# Fitting a nanobody to a DUF2294 family protein

A surface that mixes acids, bases and hydrophobic groups poses an awkward chemical problem: a side chain that suits one neighbour may repel the next, and burying a polar group is costly unless it finds a partner. This site on a DUF2294 family protein from Bacillaceae offered such a mixture, spread over helices and loops with exposed backbone.

Target sequence: MNETSSEIEIRTLKRDIAQVYNRVNQEFYATGVRSQRVDVYDDRIIIFAKHKRVTAFKALSKNFWELTTYADAALIVEFKIKLKKIVEDVTGMKVISVLKDYDPESEDAVCVVIFDEKIL

Starting nanobody: QVQLVETGGGLVQPGGSLRLSCTASGFKISKRNMNWVRQAPGKGLEWLSGISGSGGTTYYADSVKGRFTISRDNAKNTLYLQMNSLQPDDTAVYFCARSFTIGNLEDLAYWGQGTQVTVSS

Predicted starting complex, target first:
Amino acid sequence: MNETSSEIEIRTLKRDIAQVYNRVNQEFYATGVRSQRVDVYDDRIIIFAKHKRVTAFKALSKNFWELTTYADAALIVEFKIKLKKIVEDVTGMKVISVLKDYDPESEDAVCVVIFDEKIL
Amino acid sequence: QVQLVETGGGLVQPGGSLRLSCTASGFKISKRNMNWVRQAPGKGLEWLSGISGSGGTTYYADSVKGRFTISRDNAKNTLYLQMNSLQPDDTAVYFCARSFTIGNLEDLAYWGQGTQVTVSS
Repeated sequence: MNETSSEIEIRTLKRDIAQVYNRVNQEFYATGVRSQRVDVYDDRIIIFAKHKRVTAFKALSKNFWELTTYADAALIVEFKIKLKKIVEDVTGMKVISVLKDYDPESEDAVCVVIFDEKIL
Repeated sequence: QVQLVETGGGLVQPGGSLRLSCTASGFKISKRNMNWVRQAPGKGLEWLSGISGSGGTTYYADSVKGRFTISRDNAKNTLYLQMNSLQPDDTAVYFCARSFTIGNLEDLAYWGQGTQVTVSS
């Protein structure tokens, strides 16, 4: 009923970041996320997600593990570049770093977006 | 603490012009998305215009596109709304507000107190 200004900003930021992350995930992994949590802390946003590996990489990984390991890492690099741009456009804030990793066996992803100042 | 203060409202004749100002304190307007919203007597809120923090991209509701111009002076930490070709149905209380997303009324987090604009003969 009565949200404070900071509660509104947290809610809308989490909603918007979750939507952006899911959209970028669809672009790079051909699937959205099947579960997701977005936390806000000081100058950073922390995103936890679960999603499927690129199907071709999964199919190749047994016999071509070095190739698929490089491919997973390369996807992460491109994902971070795209995410940084979109997050800056949506939030109006400057992003100084995006950190991301993905474990294809557990299908877990973590991503941290670091801004040049406190969010709240 | 975040504060927004609107000034520049008043009485103006139909066809006239007016420039509203919104002075921010507690944050830099160059780093956050800013919005103008109005509320006509007995009516709901209407989003009018927004400007992004990074990049300074401007957005307008169809109802005011071509007549209103949003701008800012980062050195004065002040947001502006230049309103031209004013008509009686532009009579309203005008607010500036901060949000993470431009264009959605429910997302507006910090509001000014508003300034009255009256367009009448």

All structures were computed, and every verdict on binding was a prediction from a modelled interface, not a measurement. Numbering runs sequentially along each chain and follows no antibody scheme.

At the start, the nanobody's CDR1 and CDR2 loops mainly met target loops around G92 and E117, while CDR3 lay along the target helix spanning S5 to D16. Each round applied swaps to the current lead, the best nanobody so far.

Round 1. The R98K/T101Y/D107Y variant was predicted to bind far less tightly than the starting design. R98 and D107 had formed salt bridges with target E9 and R15, respectively, and T101 had hydrogen-bonded to target D16. Disturbing these polar pairs plausibly hurt, but the variant had no reliable pose to inspect.

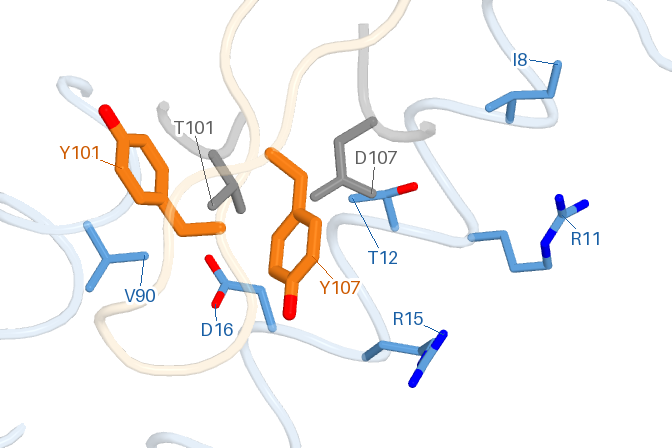
T101Y and D107Y near target T12, R15 and D16, with old side chains gray, new ones orange and target residues blue. Only one of the repeated predictions is pictured each time, with dashes for its possible hydrogen bonds; the text follows the consensus of the predictions, so the two can differ.

Round 2. Per the model, K31M/Y110L probably impaired recognition severely. K31 had paired with target D116 and E117, while Y110 had rested against target S5 and E9. Methionine lacks the charge and leucine the broad ring, but with the variant's placement uncertain, either loss could have mattered.

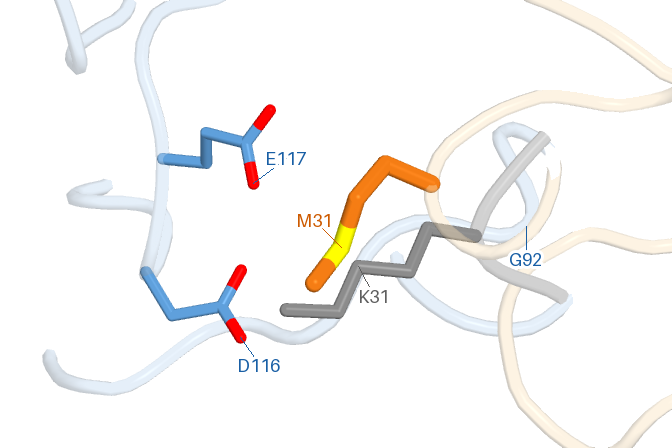
K31M beside target G92, D116 and E117.

Round 3. Versus the starting design, S54T/T101S was probably the stronger binder in the model, and it became the current lead. T54 kept the backbone-to-backbone hydrogen bond with target G92 and added another bond to that residue's backbone. S101 gave up the bond to target D16. Threonine's extra bond may have helped, though neither swap was tested alone.

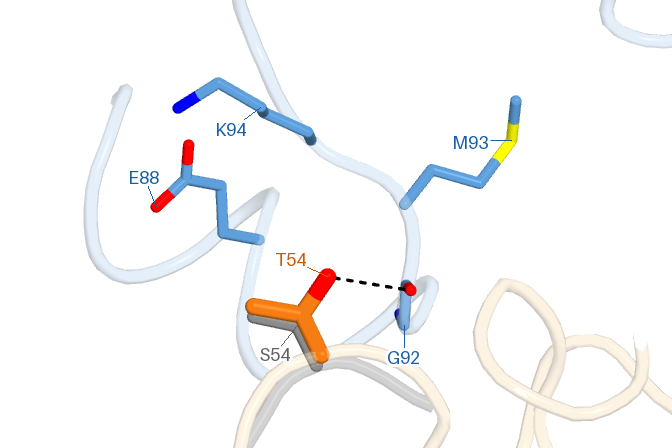
S54T beside target G92, M93 and K94.

Round 4. The I29V/L105I variant was expected to bind more tightly than the current lead, and both swaps were kept. Neither position touched the target consistently before or after, and binder T54 stopped packing against target G92. The contacts did not explain this gain.

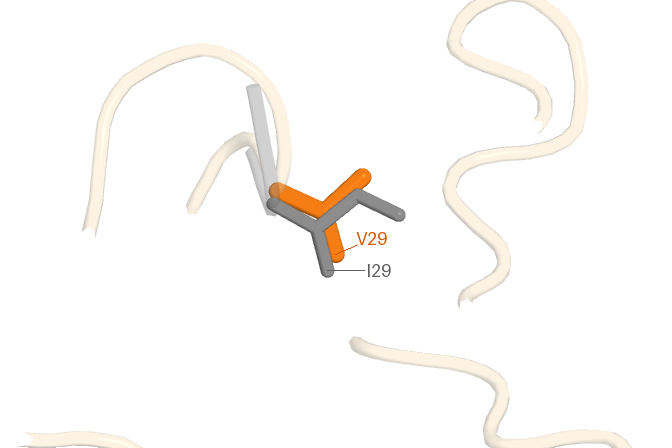
I29V, with no target residue close enough to draw.

Round 5. In the model, K31H/N33S/A109L probably weakened recognition sharply. K31's salt bridges, N33's hydrogen bond to the target V90 backbone, and A109's fit against target S5, I8 and E9 were all at stake. Histidine is mostly neutral, serine shorter and leucine bulkier, so each was suspect, but no dependable pose emerged.

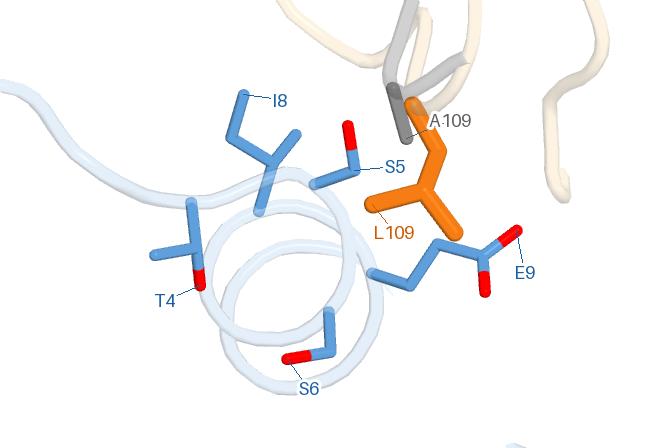
A109L laid onto the earlier design's pose, near target S5, I8 and E9.

Round 6. Against the current lead, D107S/L108G/Y110I was predicted to be much the weaker binder. S107 lost the salt bridge to target R15, which may have outweighed relief from the like charge of target D16. I110 still packed against target S5 and E9, and position 108 remained peripheral. Elsewhere, binder K31 lost its bridge to target E117, and binder N33 its bond to target V90.

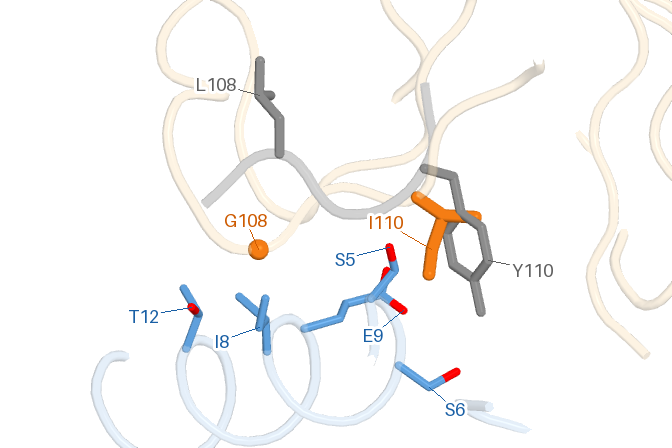
Y110I and L108G near target S5, I8, E9 and T12.

Round 7. The S52T/T54S/G55T variant was expected to bind about as well as the current lead, which stayed. S54 retained only the backbone-to-backbone bond with target G92, while T52 and T55 newly grazed target D89. Binder E106 and D107 picked up contacts with target R11, perhaps offsetting the bonds lost at 54.

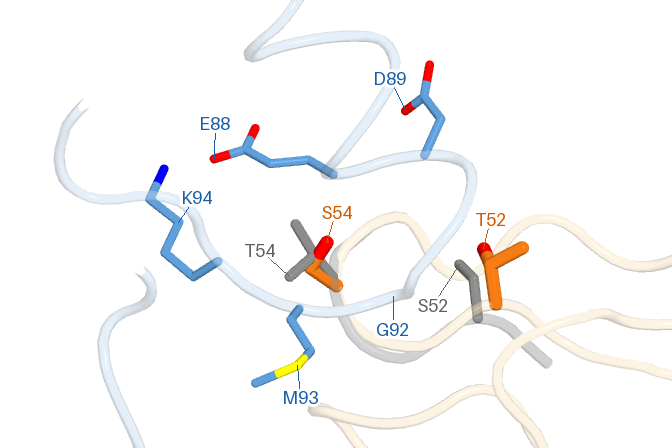
T54S and S52T near target D89, G92 and K94.

Round 8. Per the model, N33S/F100Y/E106K probably damaged recognition badly. S33 no longer reached target V90. Y100 hydrogen-bonded to the target I119 backbone but left target T91, and binder R32 lost contacts with target M93 and K118. A backbone bond from K106 to target R11 apparently could not compensate: new hydrogen bonds need not repay a disturbed fit.

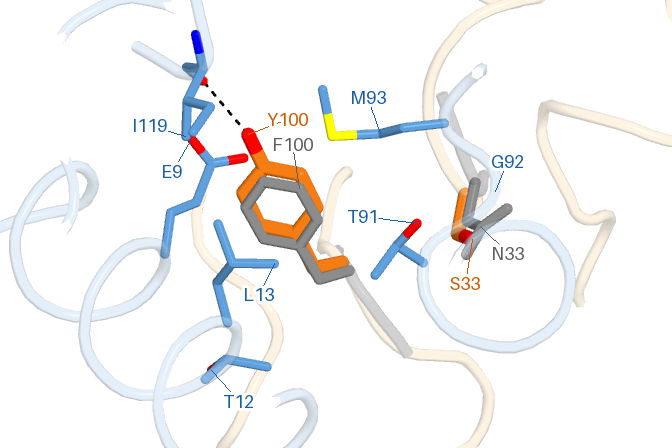
F100Y and N33S near target L13, T91, M93 and I119.

Round 9. Versus the current lead, S52T/G55S/S99G was the stronger predicted binder and was carried forward. The new residues only brushed the target, T52 and S55 at its D89 and G99 at its E9. However, binder F100 gained packing against target T12, while target R11 gained a bond to binder E106's backbone and a salt bridge with binder D107. Glycine may have let the neighbouring ring settle, since the R11 contacts had appeared in round 7 without a net benefit.

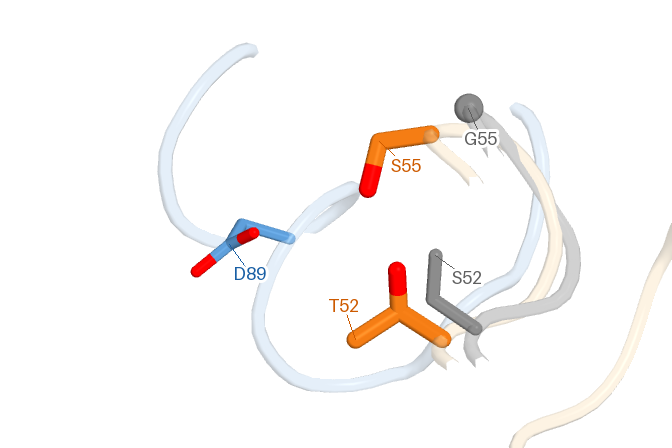
S52T and G55S beside target D89.

Round 10. The T54E/F100H variant was predicted to bind far less tightly than the current lead. H100 made hydrogen bonds to target T12 and D16 but abandoned target E9, T91, M93 and I119. E54 kept the backbone pairing with target G92 and leaned on target K94. A polar ring seemed a poor substitute for phenylalanine between helix and loops, although E54 may have shared the blame.

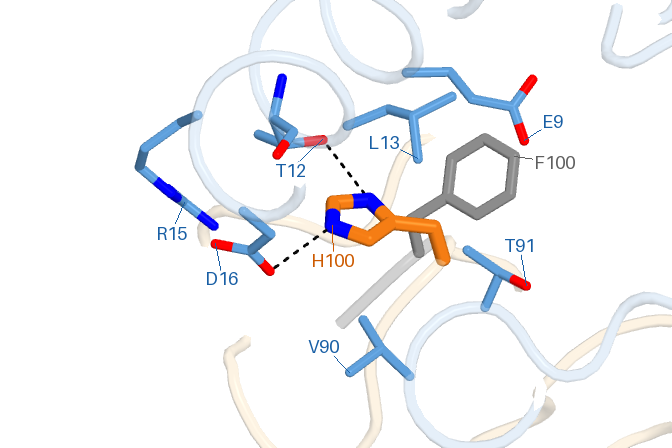
F100H near target T12, L13, D16 and T91.

Round 11. According to the model, K31R/T54S probably left recognition intact, and the current lead was retained. R31 kept a salt bridge with target D116 and packed against target K94 and E117. S54 preserved the backbone pairing with target G92 and bonded to the target M93 backbone. Conserving charge and hydroxyl apparently sufficed.

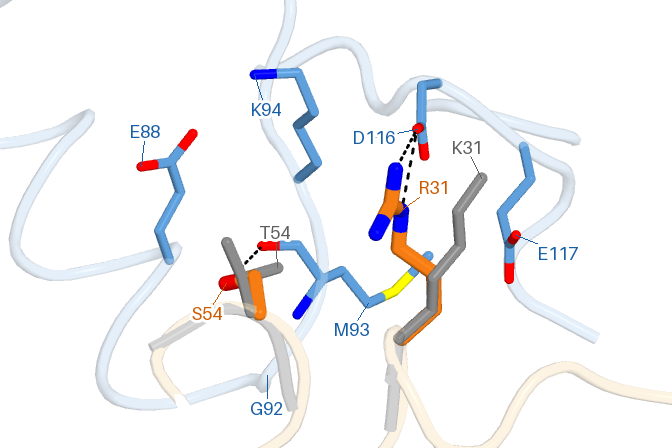
K31R and T54S near target G92, M93, D116 and E117.

Round 12. Compared with the current lead, R98N/L108M was the weaker predicted binder. Short, neutral N98 lost the salt bridge to target E9, and binder F100 slipped off target T12. M108 merely grazed target I8, as leucine had, making the missing arginine the likelier cause.

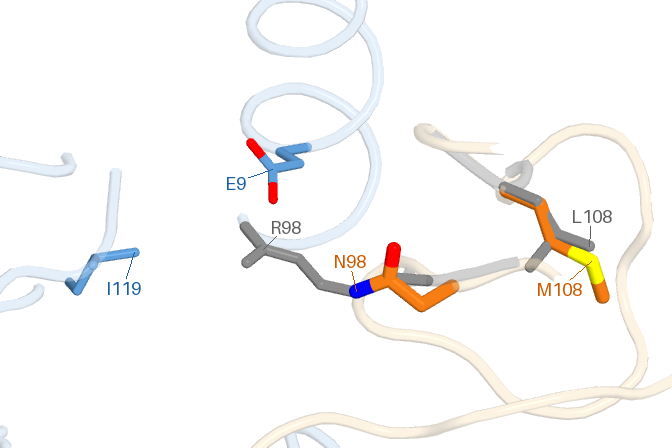
R98N and L108M with target E9 and I119.

Round 13. The R32Y/G53L/D107L variant was expected to bind much less tightly than the current lead. R32 had bridged to target E117 and bonded to the backbone of target K118 and I119, while D107 had paired with target R11 and R15. Both charges vanished, and leucine added bulk near target G92. Without a trustworthy pose, these remained only possible causes.

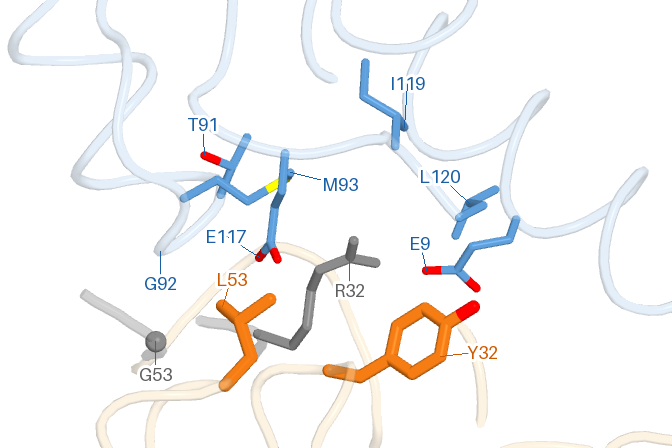
R32Y and G53L near target G92, M93, E117 and I119.

Round 14. Per the model, G53S/D107S probably impaired recognition greatly. S107 still touched target T12 but lost the bridges to target R11 and R15. S53 bonded to the target G92 backbone, while binder T54 lost its own bonds there, suggesting that serine had displaced its neighbour. A new bridge from binder E106 to target R15 was apparently not enough.

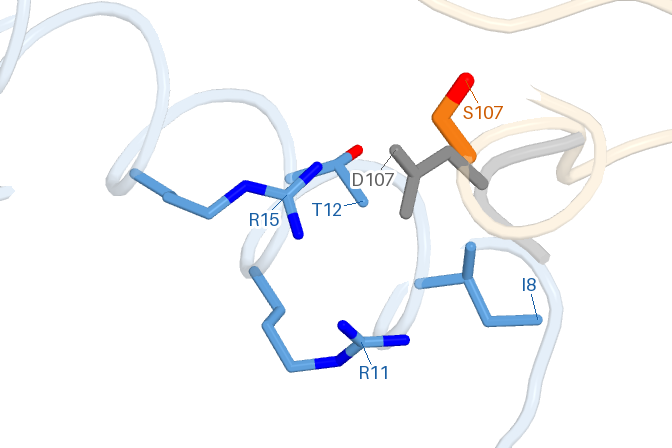
D107S beside target R11, T12 and R15.

Round 15. Versus the current lead, T54P/L108Y was computed to be a far weaker binder. P54 rested against target M93 and K94 but lost the hydrogen bonds to target G92, plausibly because proline has neither a backbone NH nor a hydroxyl. Y108, like leucine, hardly met target I8. Binder F100 also lost packing against target T12 and I119.

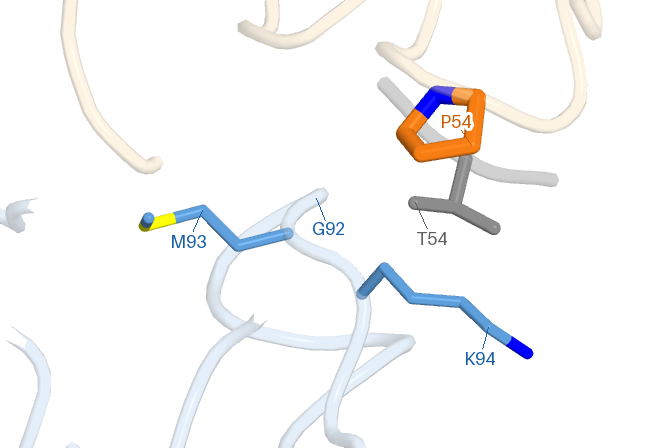
T54P beside target G92, M93 and K94.

Round 16. The T54S/G99S/N104R variant was predicted to bind less tightly than the current lead. R104 brought positive charge near target R15, and the contacts with target R11 and T12 gained in round 9 disappeared. S54 kept its backbone pairing and had been tolerated before, so repulsion or the loss of glycine seemed more likely responsible.

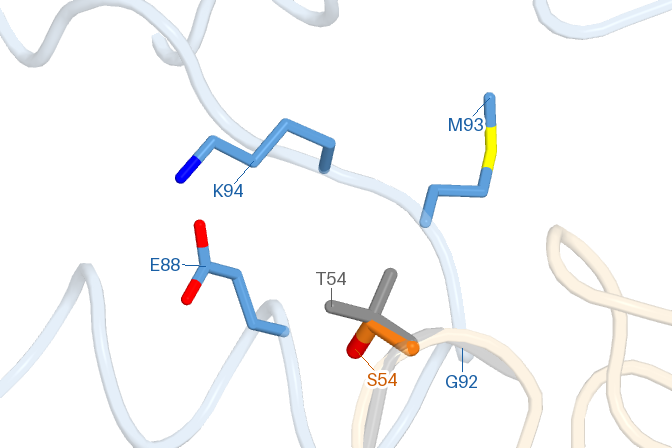
T54S near target G92, M93 and K94.

Round 17. In the model, R32I/G53Y/R98K probably eroded recognition severely. Isoleucine could not reproduce R32's polar bonds to target E117, K118 and I119, tyrosine may have crowded target G92, and lysine may not have matched R98's reach to target E9. The variant could not be placed reliably enough to check.

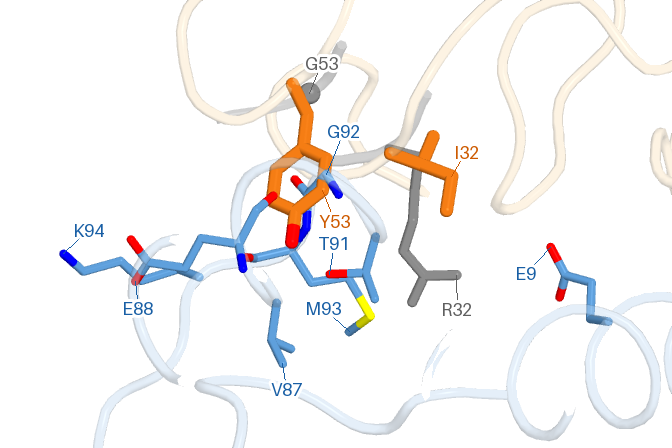
G53Y and R32I laid onto the earlier design's pose, near target T91, G92 and M93.

The best design overall came from round 9. It carried I29V/S52T/S54T/G55S/S99G/T101S/L105I and was predicted to bind far better than the start, with a confidently modelled interface in which binder S101 also hydrogen-bonded to target R15.

Final nanobody: QVQLVETGGGLVQPGGSLRLSCTASGFKVSKRNMNWVRQAPGKGLEWLSGITGTSGTTYYADSVKGRFTISRDNAKNTLYLQMNSLQPDDTAVYFCARGFSIGNIEDLAYWGQGTQVTVSS

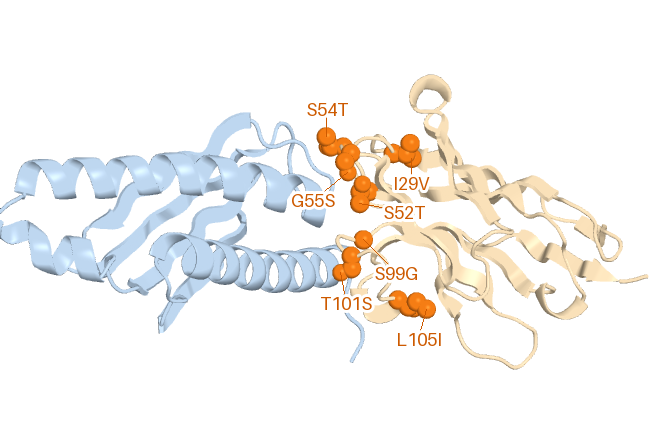
The final complex, with the target pale blue, the binder pale orange and side chains that differ from the start as orange spheres.

For this target, the predictions favored charges matched patch by patch: lysine or arginine at binder 31 for target D116 and E117, binder R32 for target E117 and the adjoining backbone, binder R98 for target E9, and binder D107 for target R11 and R15. Between those patches, they favored phenylalanine at binder 100 against target L13, M93 and I119. Binder N33 held the target V90 backbone, while small A109 and aromatic Y110 covered the helix near target S5.

They also favored compact binder residues nearby: glycine at 53 and perhaps 99, and threonine or serine at 54 to pair with the target G92 backbone. They argued against removing the paired charges, enlarging 53, or placing proline at 54, a more polar ring at 100 or arginine at 104. Because swaps always came in groups, each of these preferences remained an inference.